Scientist: The target is the alkaline shock protein from Caloramator, or possibly one domain of it: METEINVNEMGQVKIAPEVISLIASMAVSEVQGVSDLTAGFTGDMLEKVGVKSPGKGIKVQLGENEVLIDVYLIVEYGVVIPELAKEVQRKVKLSVETMTGINVTQVNVHIQGVNFQKEVKDDDKLKK

The starting nanobody, numbered sequentially along its chain, is: QVQLQESGGGLVQPGGSLRLSCAASGTKVRTSLLGWYRQAPGKERELVASILGDVIVNYAESVEGRFTISRDNVKNTLYLQMNSLKPEDTAMYYCRDVFRDSWGQGTQVTVSS

Predicted starting complex, target first:
């Protein structure tokens, strides 16, 4: 399935949802406090049977004049979730629109869990 | 506070090459969405090339195959290698951190015999 992004004087330009999900996943990786992208329980089972999807934890719904993106996250312990979610929405929208020109009408953020590992307290003392 | 400083512009003959640099501070080129834009006289500012992460680049059709965007994460610098320059590439070139909506001051590129 592809979405049509432009009709120009040479013809049509179409983008696969997988490209959009890859761009979105890269944008999410730039948000401080995101621990991982996850497809959730069902998505993990599909990976075990050899089905792989670029942009794990990203679902893209295609429309003629709109693209709707769902993002499924594990966040780090201690983040301020509403602020993190806003930043995810902003960066995903900016990245997809800048890289593809496609209008992103919604970015829905689903917080699936929290990473409770407390391994990062030494970060300031290890910088040289 | 994002600060971007472009350099490397100048006068060049058609068919020539230039490499533009954009030194960044207050942001890391590795973890941002970065782009080169240009504005020719009498025209609107247009995206020329953009880079997200190590893998995803995008080019305007008019420069594809001739220009290459890249970055140096150690020097925290964005580059635009411009080859096979044409008079229509004449413009003020700007680097932008798209996530921060921050622009540099621009560097002039003039392609003329």
């Amino acid at each position: 399935m592809e979405t049509e992004i432009n009709v120009n004087e040479m013809g049509q330009v179409k983008i696969a949802p997988e490209v959009i999900s890859l761009i979105a996943s890269m944008a999410v990786s730039e948000v401080q406090g995101v621990s991982d992208l996850t497809a959730g329980f069902t998505g993990d089972m599909l990976e075990k049977v050899g089905v792989k999807s670029p942009g794990k934890g990203i679902k893209v719904q295609l429309g003629e004049n709109e693209v709707l993106i769902d993002v499924y996250l594990i966040v780090e312990y201690g983040v301020v979730i509403p602020e993190l979610a806003k930043e995810v929405q902003r960066k995903v929208k900016l990245s997809v629109e800048t890289m593809t020109g496609i209008n992103v009408t919604q970015v829905n953020v689903h917080i699936q869990g929290v990473n409770f590992q407390k391994e990062v307290k030494d970060d300031d003392k290890l910088k040289k | 506070q994002v600060q971007l400083q472009e350099s490397g512009g100048g006068l060049v003959q058609p068919g020539g090459s230039l490499r533009l640099s954009c030194a960044a501070s207050g942001t890391k080129v590795r973890t941002s969405l970065l782009g080169w834009y240009r504005q020719a006289p009498g025209k609107e500012r247009e995206l020329v090339a953009s880079i997200l992460g190590d893998v995803i680049v995008n080019y305007a059709e008019s420069v594809e195959g001739r220009f290459t965007i890249s970055r140096d994460n150690v020097k925290n610098t964005l580059y635009l290698q411009m080859n096979s320059l044409k008079p229509e590439d004449t413009a003020m070139y700007y680097c932008r951190d798209v996530f921060r909506d921050s622009w540099g001051q621009g560097t002039q590129v003039t392609v003329s015999s």

Colleague: All structures and binding effects here are computed, and none is measured.

Scientist: The first trial changes the binder's CDR1, L to V at position 33. What happens?

Colleague: Predicted affinity decreases sharply. L33 rests against the target's S95, T98 and M99, and with valine the model finds no reliable binding position. The shorter side chain probably cannot reach across this largely nonpolar patch.

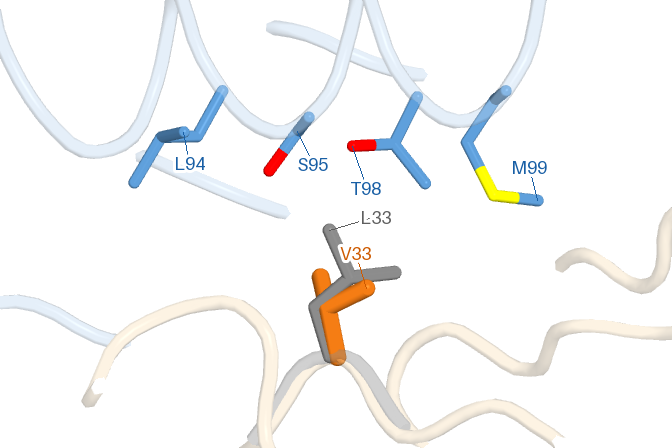
L to V at position 33, overlaid on the earlier pose by L94, S95, T98 and M99, with the old side chain gray, the new orange and target residues blue. Here and below, any dashes link polar atoms that lie close in one sampled model; the text goes by what most predictions agree on, which may be fewer bonds.

Scientist: What about L to I at position 33, G to Q at 53 and F to L at 99?

Colleague: That ranks worse, with an uncertain pose. Isoleucine branches closer to the backbone than leucine, glutamine adds bulk near the target's M26, and CDR3 loses the ring lying against the target's E30 and K91. Any of these could contribute.

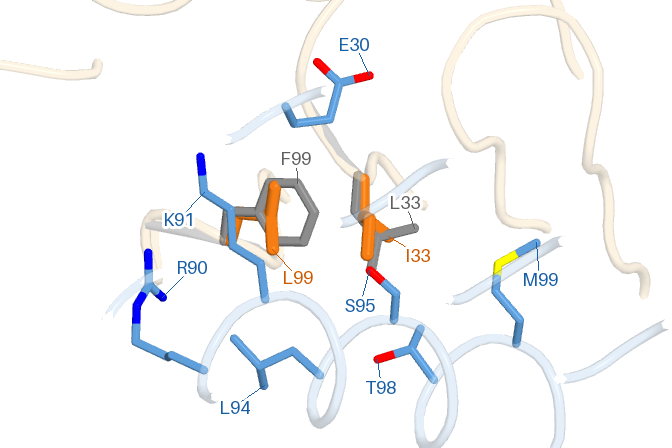
F to L at 99 and L to I at 33, overlaid on the earlier pose near target E30, K91 and M99.

Scientist: And L to Y at position 33, L to V at 52 and N to R at 58?

Colleague: This variant is much less likely to bind, by the model, which cannot place it reliably. All three original residues touch the target's M99, and L52 in CDR2 also meets I23 and M26. Reshaping so much around one methionine may spoil the fit.

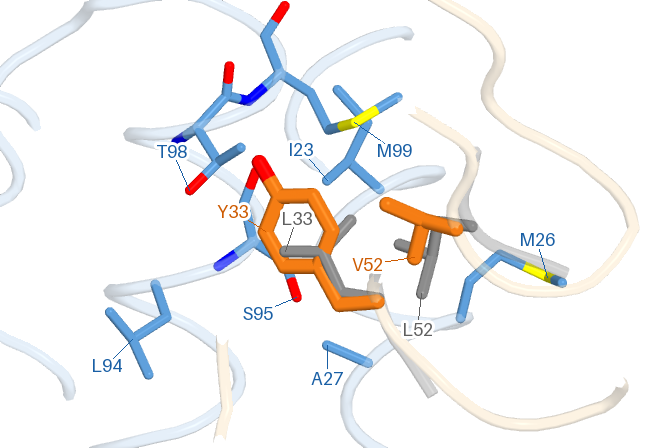
L to V at 52 and L to Y at 33, overlaid on the earlier pose around target M26 and M99.

Scientist: Suppose we combine T to V at position 31, L to V at 33 and N to Y at 58.

Colleague: It ranks far worse and has no dependable pose. Valine removes a hydroxyl beside the target's E30, and tyrosine adds bulk by its M99. However, V33 alone already causes a large drop, so we learn little about the other substitutions.

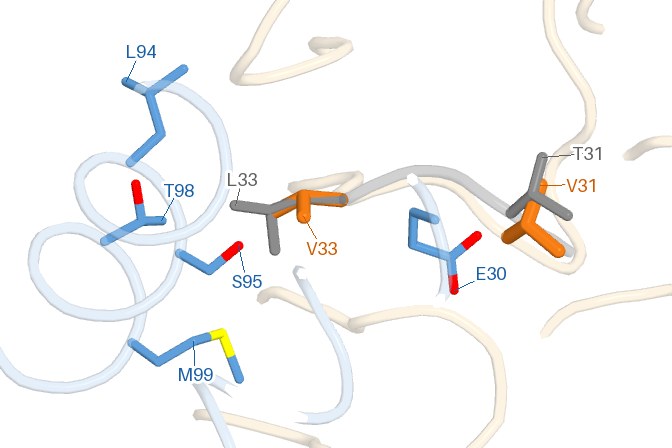
L to V at 33 and T to V at 31, overlaid on the earlier pose near target E30, T98 and M99.

Scientist: How does I to L at position 56 fare?

Colleague: Predicted affinity increases, and this becomes the reference. Both side chains sit against the target's L22, I23, M26 and M99, a hydrophobic helical surface. The partners are unchanged, so the contacts don't explain the gain, though leucine's shape may fit more comfortably.

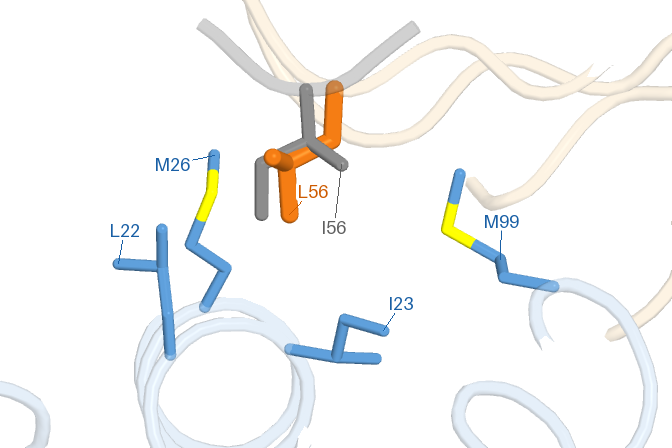
I to L at position 56, with target L22, I23, M26 and M99.

Scientist: From that reference, what does F to K at position 99 do?

Colleague: It is predicted to bind far worse. The binder's F99 lies against the target's E30 and K91, with a backbone hydrogen bond to R90. Lysine might seem a partner for E30, but no convincing complex emerges. Losing the ring and adding charge near R90 and K91 could both hurt.

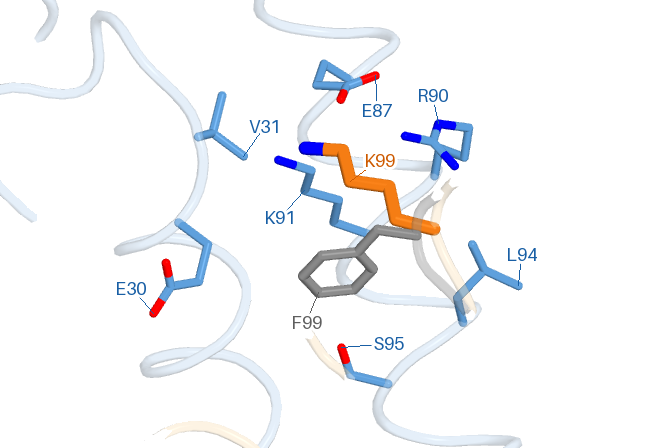
F to K at position 99, overlaid on the earlier pose among target E30, R90, K91 and L94.

Scientist: And L to S at position 52?

Colleague: Predicted affinity decreases steeply, and the pose becomes uncertain. In the reference, L52 nestles against the target's M26 and M99. Serine is probably too short to cover those methionines.

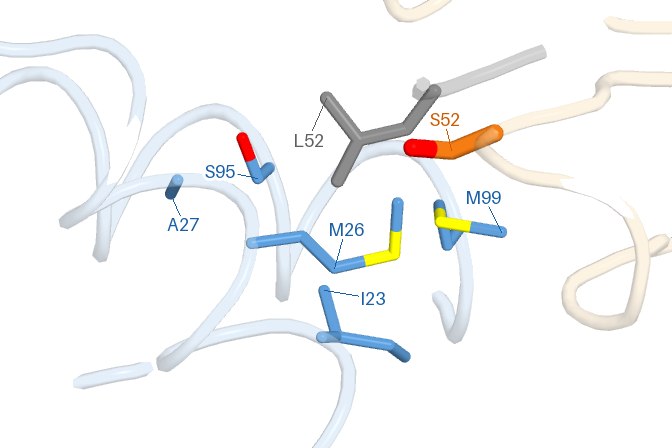
L to S at position 52, near target M26 and M99.

Scientist: Back in CDR3, what about F to D at position 99?

Colleague: It ranks far worse, without a reliable pose. Aspartate could repel the target's E30, but since either charge does badly here, the simpler inference is that the site favors phenylalanine's broad nonpolar surface.

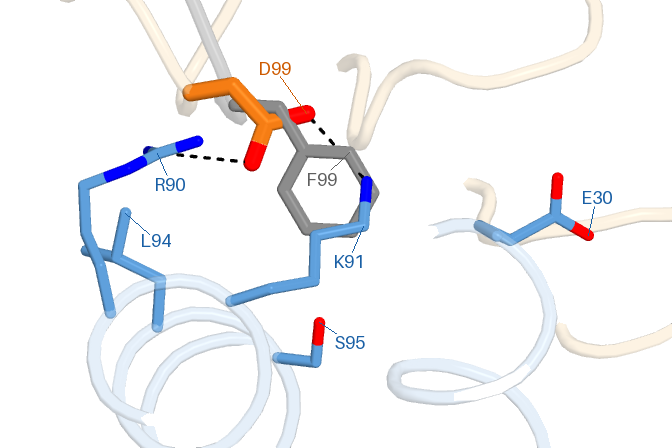
F to D at position 99, with target E30, R90, K91 and L94.

Scientist: What comes of L to Q at position 52?

Colleague: Predicted affinity is essentially unchanged, so the reference keeps leucine. Glutamine retains the contacts with the target's M26 and M99 and hydrogen-bonds to its S95. Elsewhere, binder T31 gains a hydrogen bond to target E30 and binder F99 reaches A27 and S95, while binder N58 loses its bond to the target's M99 backbone. Compared with serine, this suggests that reach matters more than strict hydrophobicity.

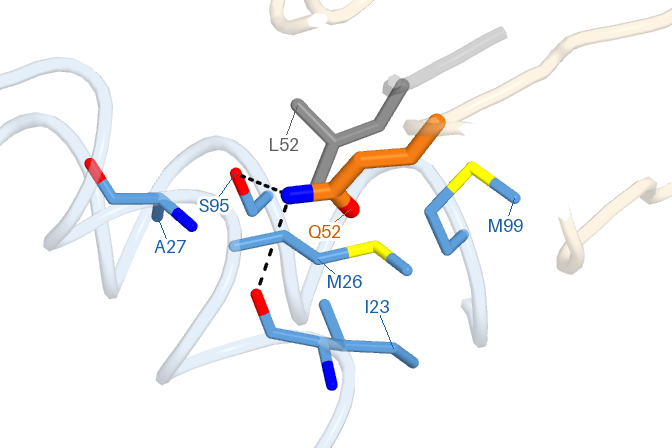
L to Q at position 52, with target M26, S95 and M99.

Scientist: Take S to R at position 32, L to P at 33 and L to F at 56.

Colleague: By the model, that is far less likely to bind, and its placement is unresolved. S32 only grazes the target's E30, but both leucines are well engaged. Proline constrains the backbone and phenylalanine may crowd the target's L22 and I23, though the effects cannot be separated.

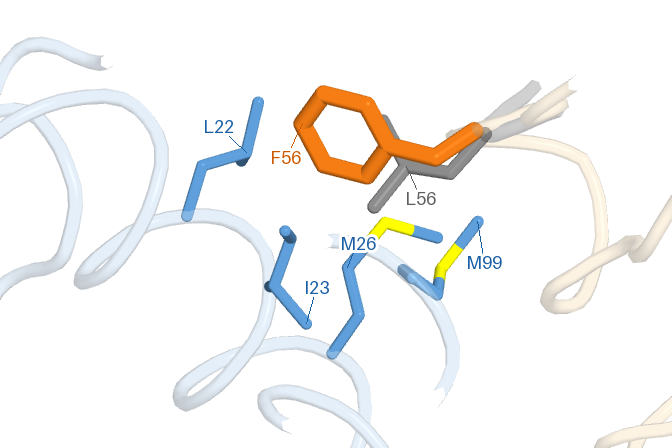
L to F at position 56, overlaid on the earlier pose against target L22, I23, M26 and M99.

Scientist: And R to L at position 30, L to G at 52 and L to A at 56?

Colleague: Predicted affinity decreases greatly, with no trustworthy pose. Binder R30 has little contact to lose. Trimming both CDR2 leucines removes much of the cover over the target's M26 and M99, which seems the likelier cause.

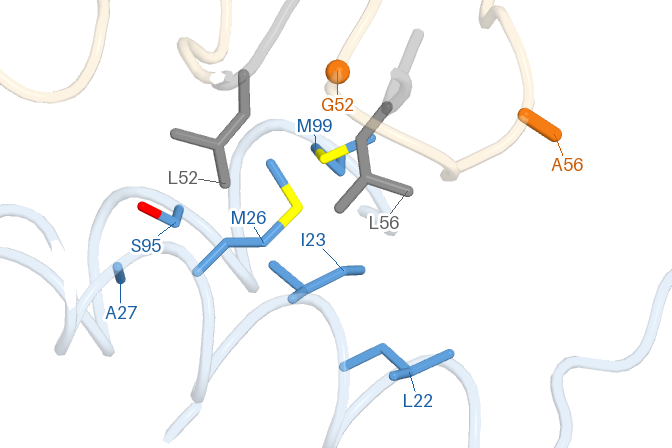
L to G at 52 and L to A at 56, near target L22, I23, M26 and M99.

Scientist: What does V to T at position 57 give?

Colleague: It ranks better and becomes the reference. Both residues merely brush the target's M99, so the contacts offer no explanation. Threonine keeps valine's shape while adding a hydroxyl, which might suit a partly exposed position.

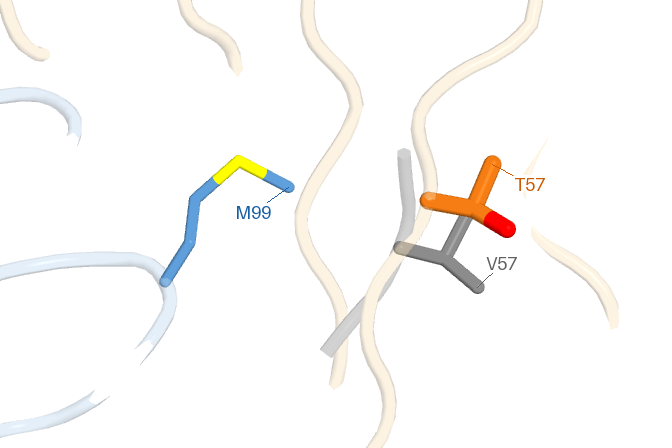
V to T at position 57, beside target M99.

Scientist: How about R to N at position 30, S to M at 50 and L to M at 52?

Colleague: The combination is predicted to bind worse. N30 stays peripheral, M50 presses more closely than serine on the target's T98 and M99, and M52 adds target I23 and S95 to leucine's partners. But binder L47 loses target T98, binder L56 loses target M99, and binder N58 shifts its hydrogen bond from the M99 backbone to that of T98. The new methionines may displace useful neighbors.

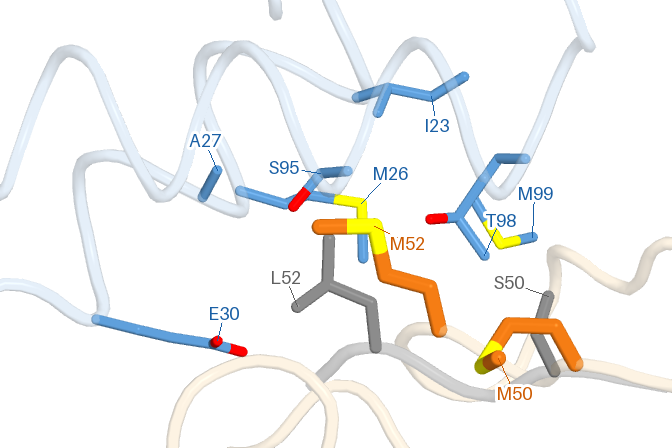
L to M at 52 and S to M at 50, with target I23, M26, S95, T98 and M99.

Scientist: And S to N at position 32?

Colleague: Predicted affinity decreases. Where serine only skims the target's E30, N32 bonds to it through the backbone. However, binder L47 leaves target T98, and binder N58 loses its hydrogen bond to the target's M99 backbone. The new bond apparently doesn't compensate.

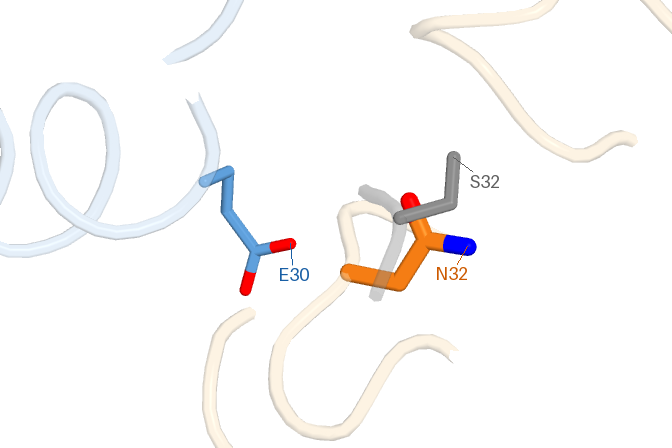
S to N at position 32, beside target E30.

Scientist: What about V to I at position 98, in CDR3?

Colleague: It ranks about level, so the reference stands. Valine sits against the target's L94, whereas isoleucine only lightly touches L94 and T98. Binder L33 picks up L94 and binder V55 picks up target M26, so the changes may cancel.

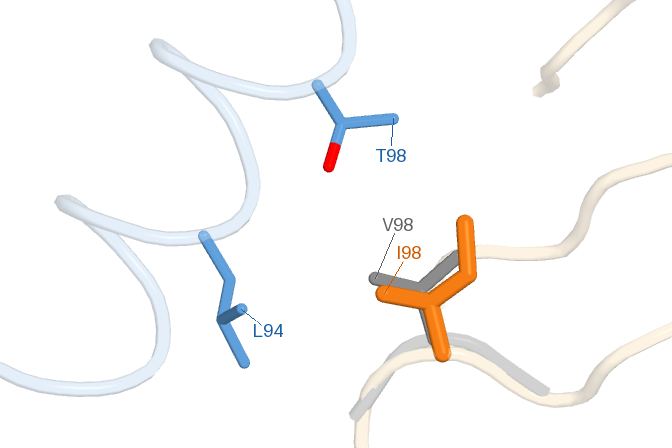
V to I at position 98, with target L94 and T98.

Scientist: And D to G at position 54, V to I at 98 and R to K at 100?

Colleague: This ranks better and becomes the reference. G54 gives up aspartate's faint contact with the target's M26, I98 again only grazes L94 and T98, and position 100 has no lasting contact either way. Binder S32 gains a backbone hydrogen bond to target E30, and V55 settles against M26. Since I98 alone is neutral, the gain probably involves G54 or K100, perhaps through loop flexibility at the glycine.

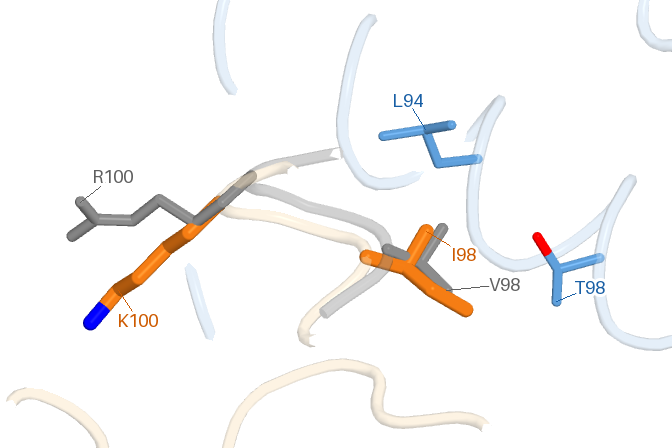
V to I at 98 and R to K at 100, with target L94 and T98.

Scientist: Which design is best overall?

Colleague: That one, which ranks far better than the start and has a confidently predicted interface. It carries G54, L56, T57, I98 and K100: QVQLQESGGGLVQPGGSLRLSCAASGTKVRTSLLGWYRQAPGKERELVASILGGVLTNYAESVEGRFTISRDNVKNTLYLQMNSLKPEDTAMYYCRDIFKDSWGQGTQVTVSS

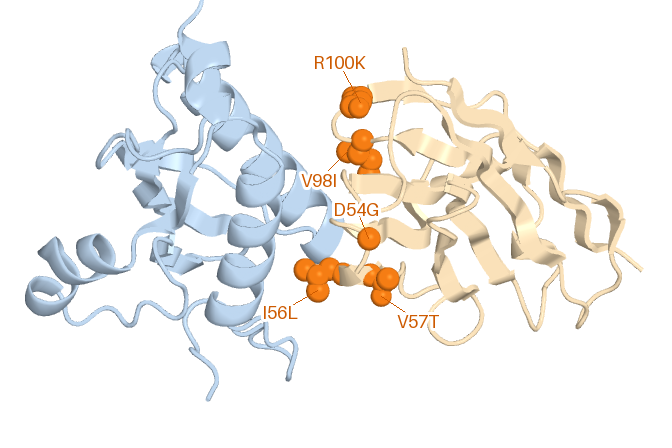
The final complex, with the target pale blue, the binder pale orange and side chains differing from the start as orange spheres.

Scientist: So what does this target want from a binder?

Colleague: The predictions favor nonpolar cover over its helical patch of I23, M26, T98 and M99, supplied by binder leucines at 33, 52 and 56, with help from V55. Position 52 also tolerates glutamine. They favor phenylalanine at binder position 99, against target E30, K91 and L94. Hydrogen bonds complete the interface, from binder N58 to the target's M99 backbone and from the backbones of binder S32 and F99 to target E30 and R90.

They disfavor shortening the side chains at 33 or 52, putting a charge at 99, and adding contacts at the expense of existing ones. The predicted gains come from a subtle shape change at 56 and from substitutions at the edge of the interface.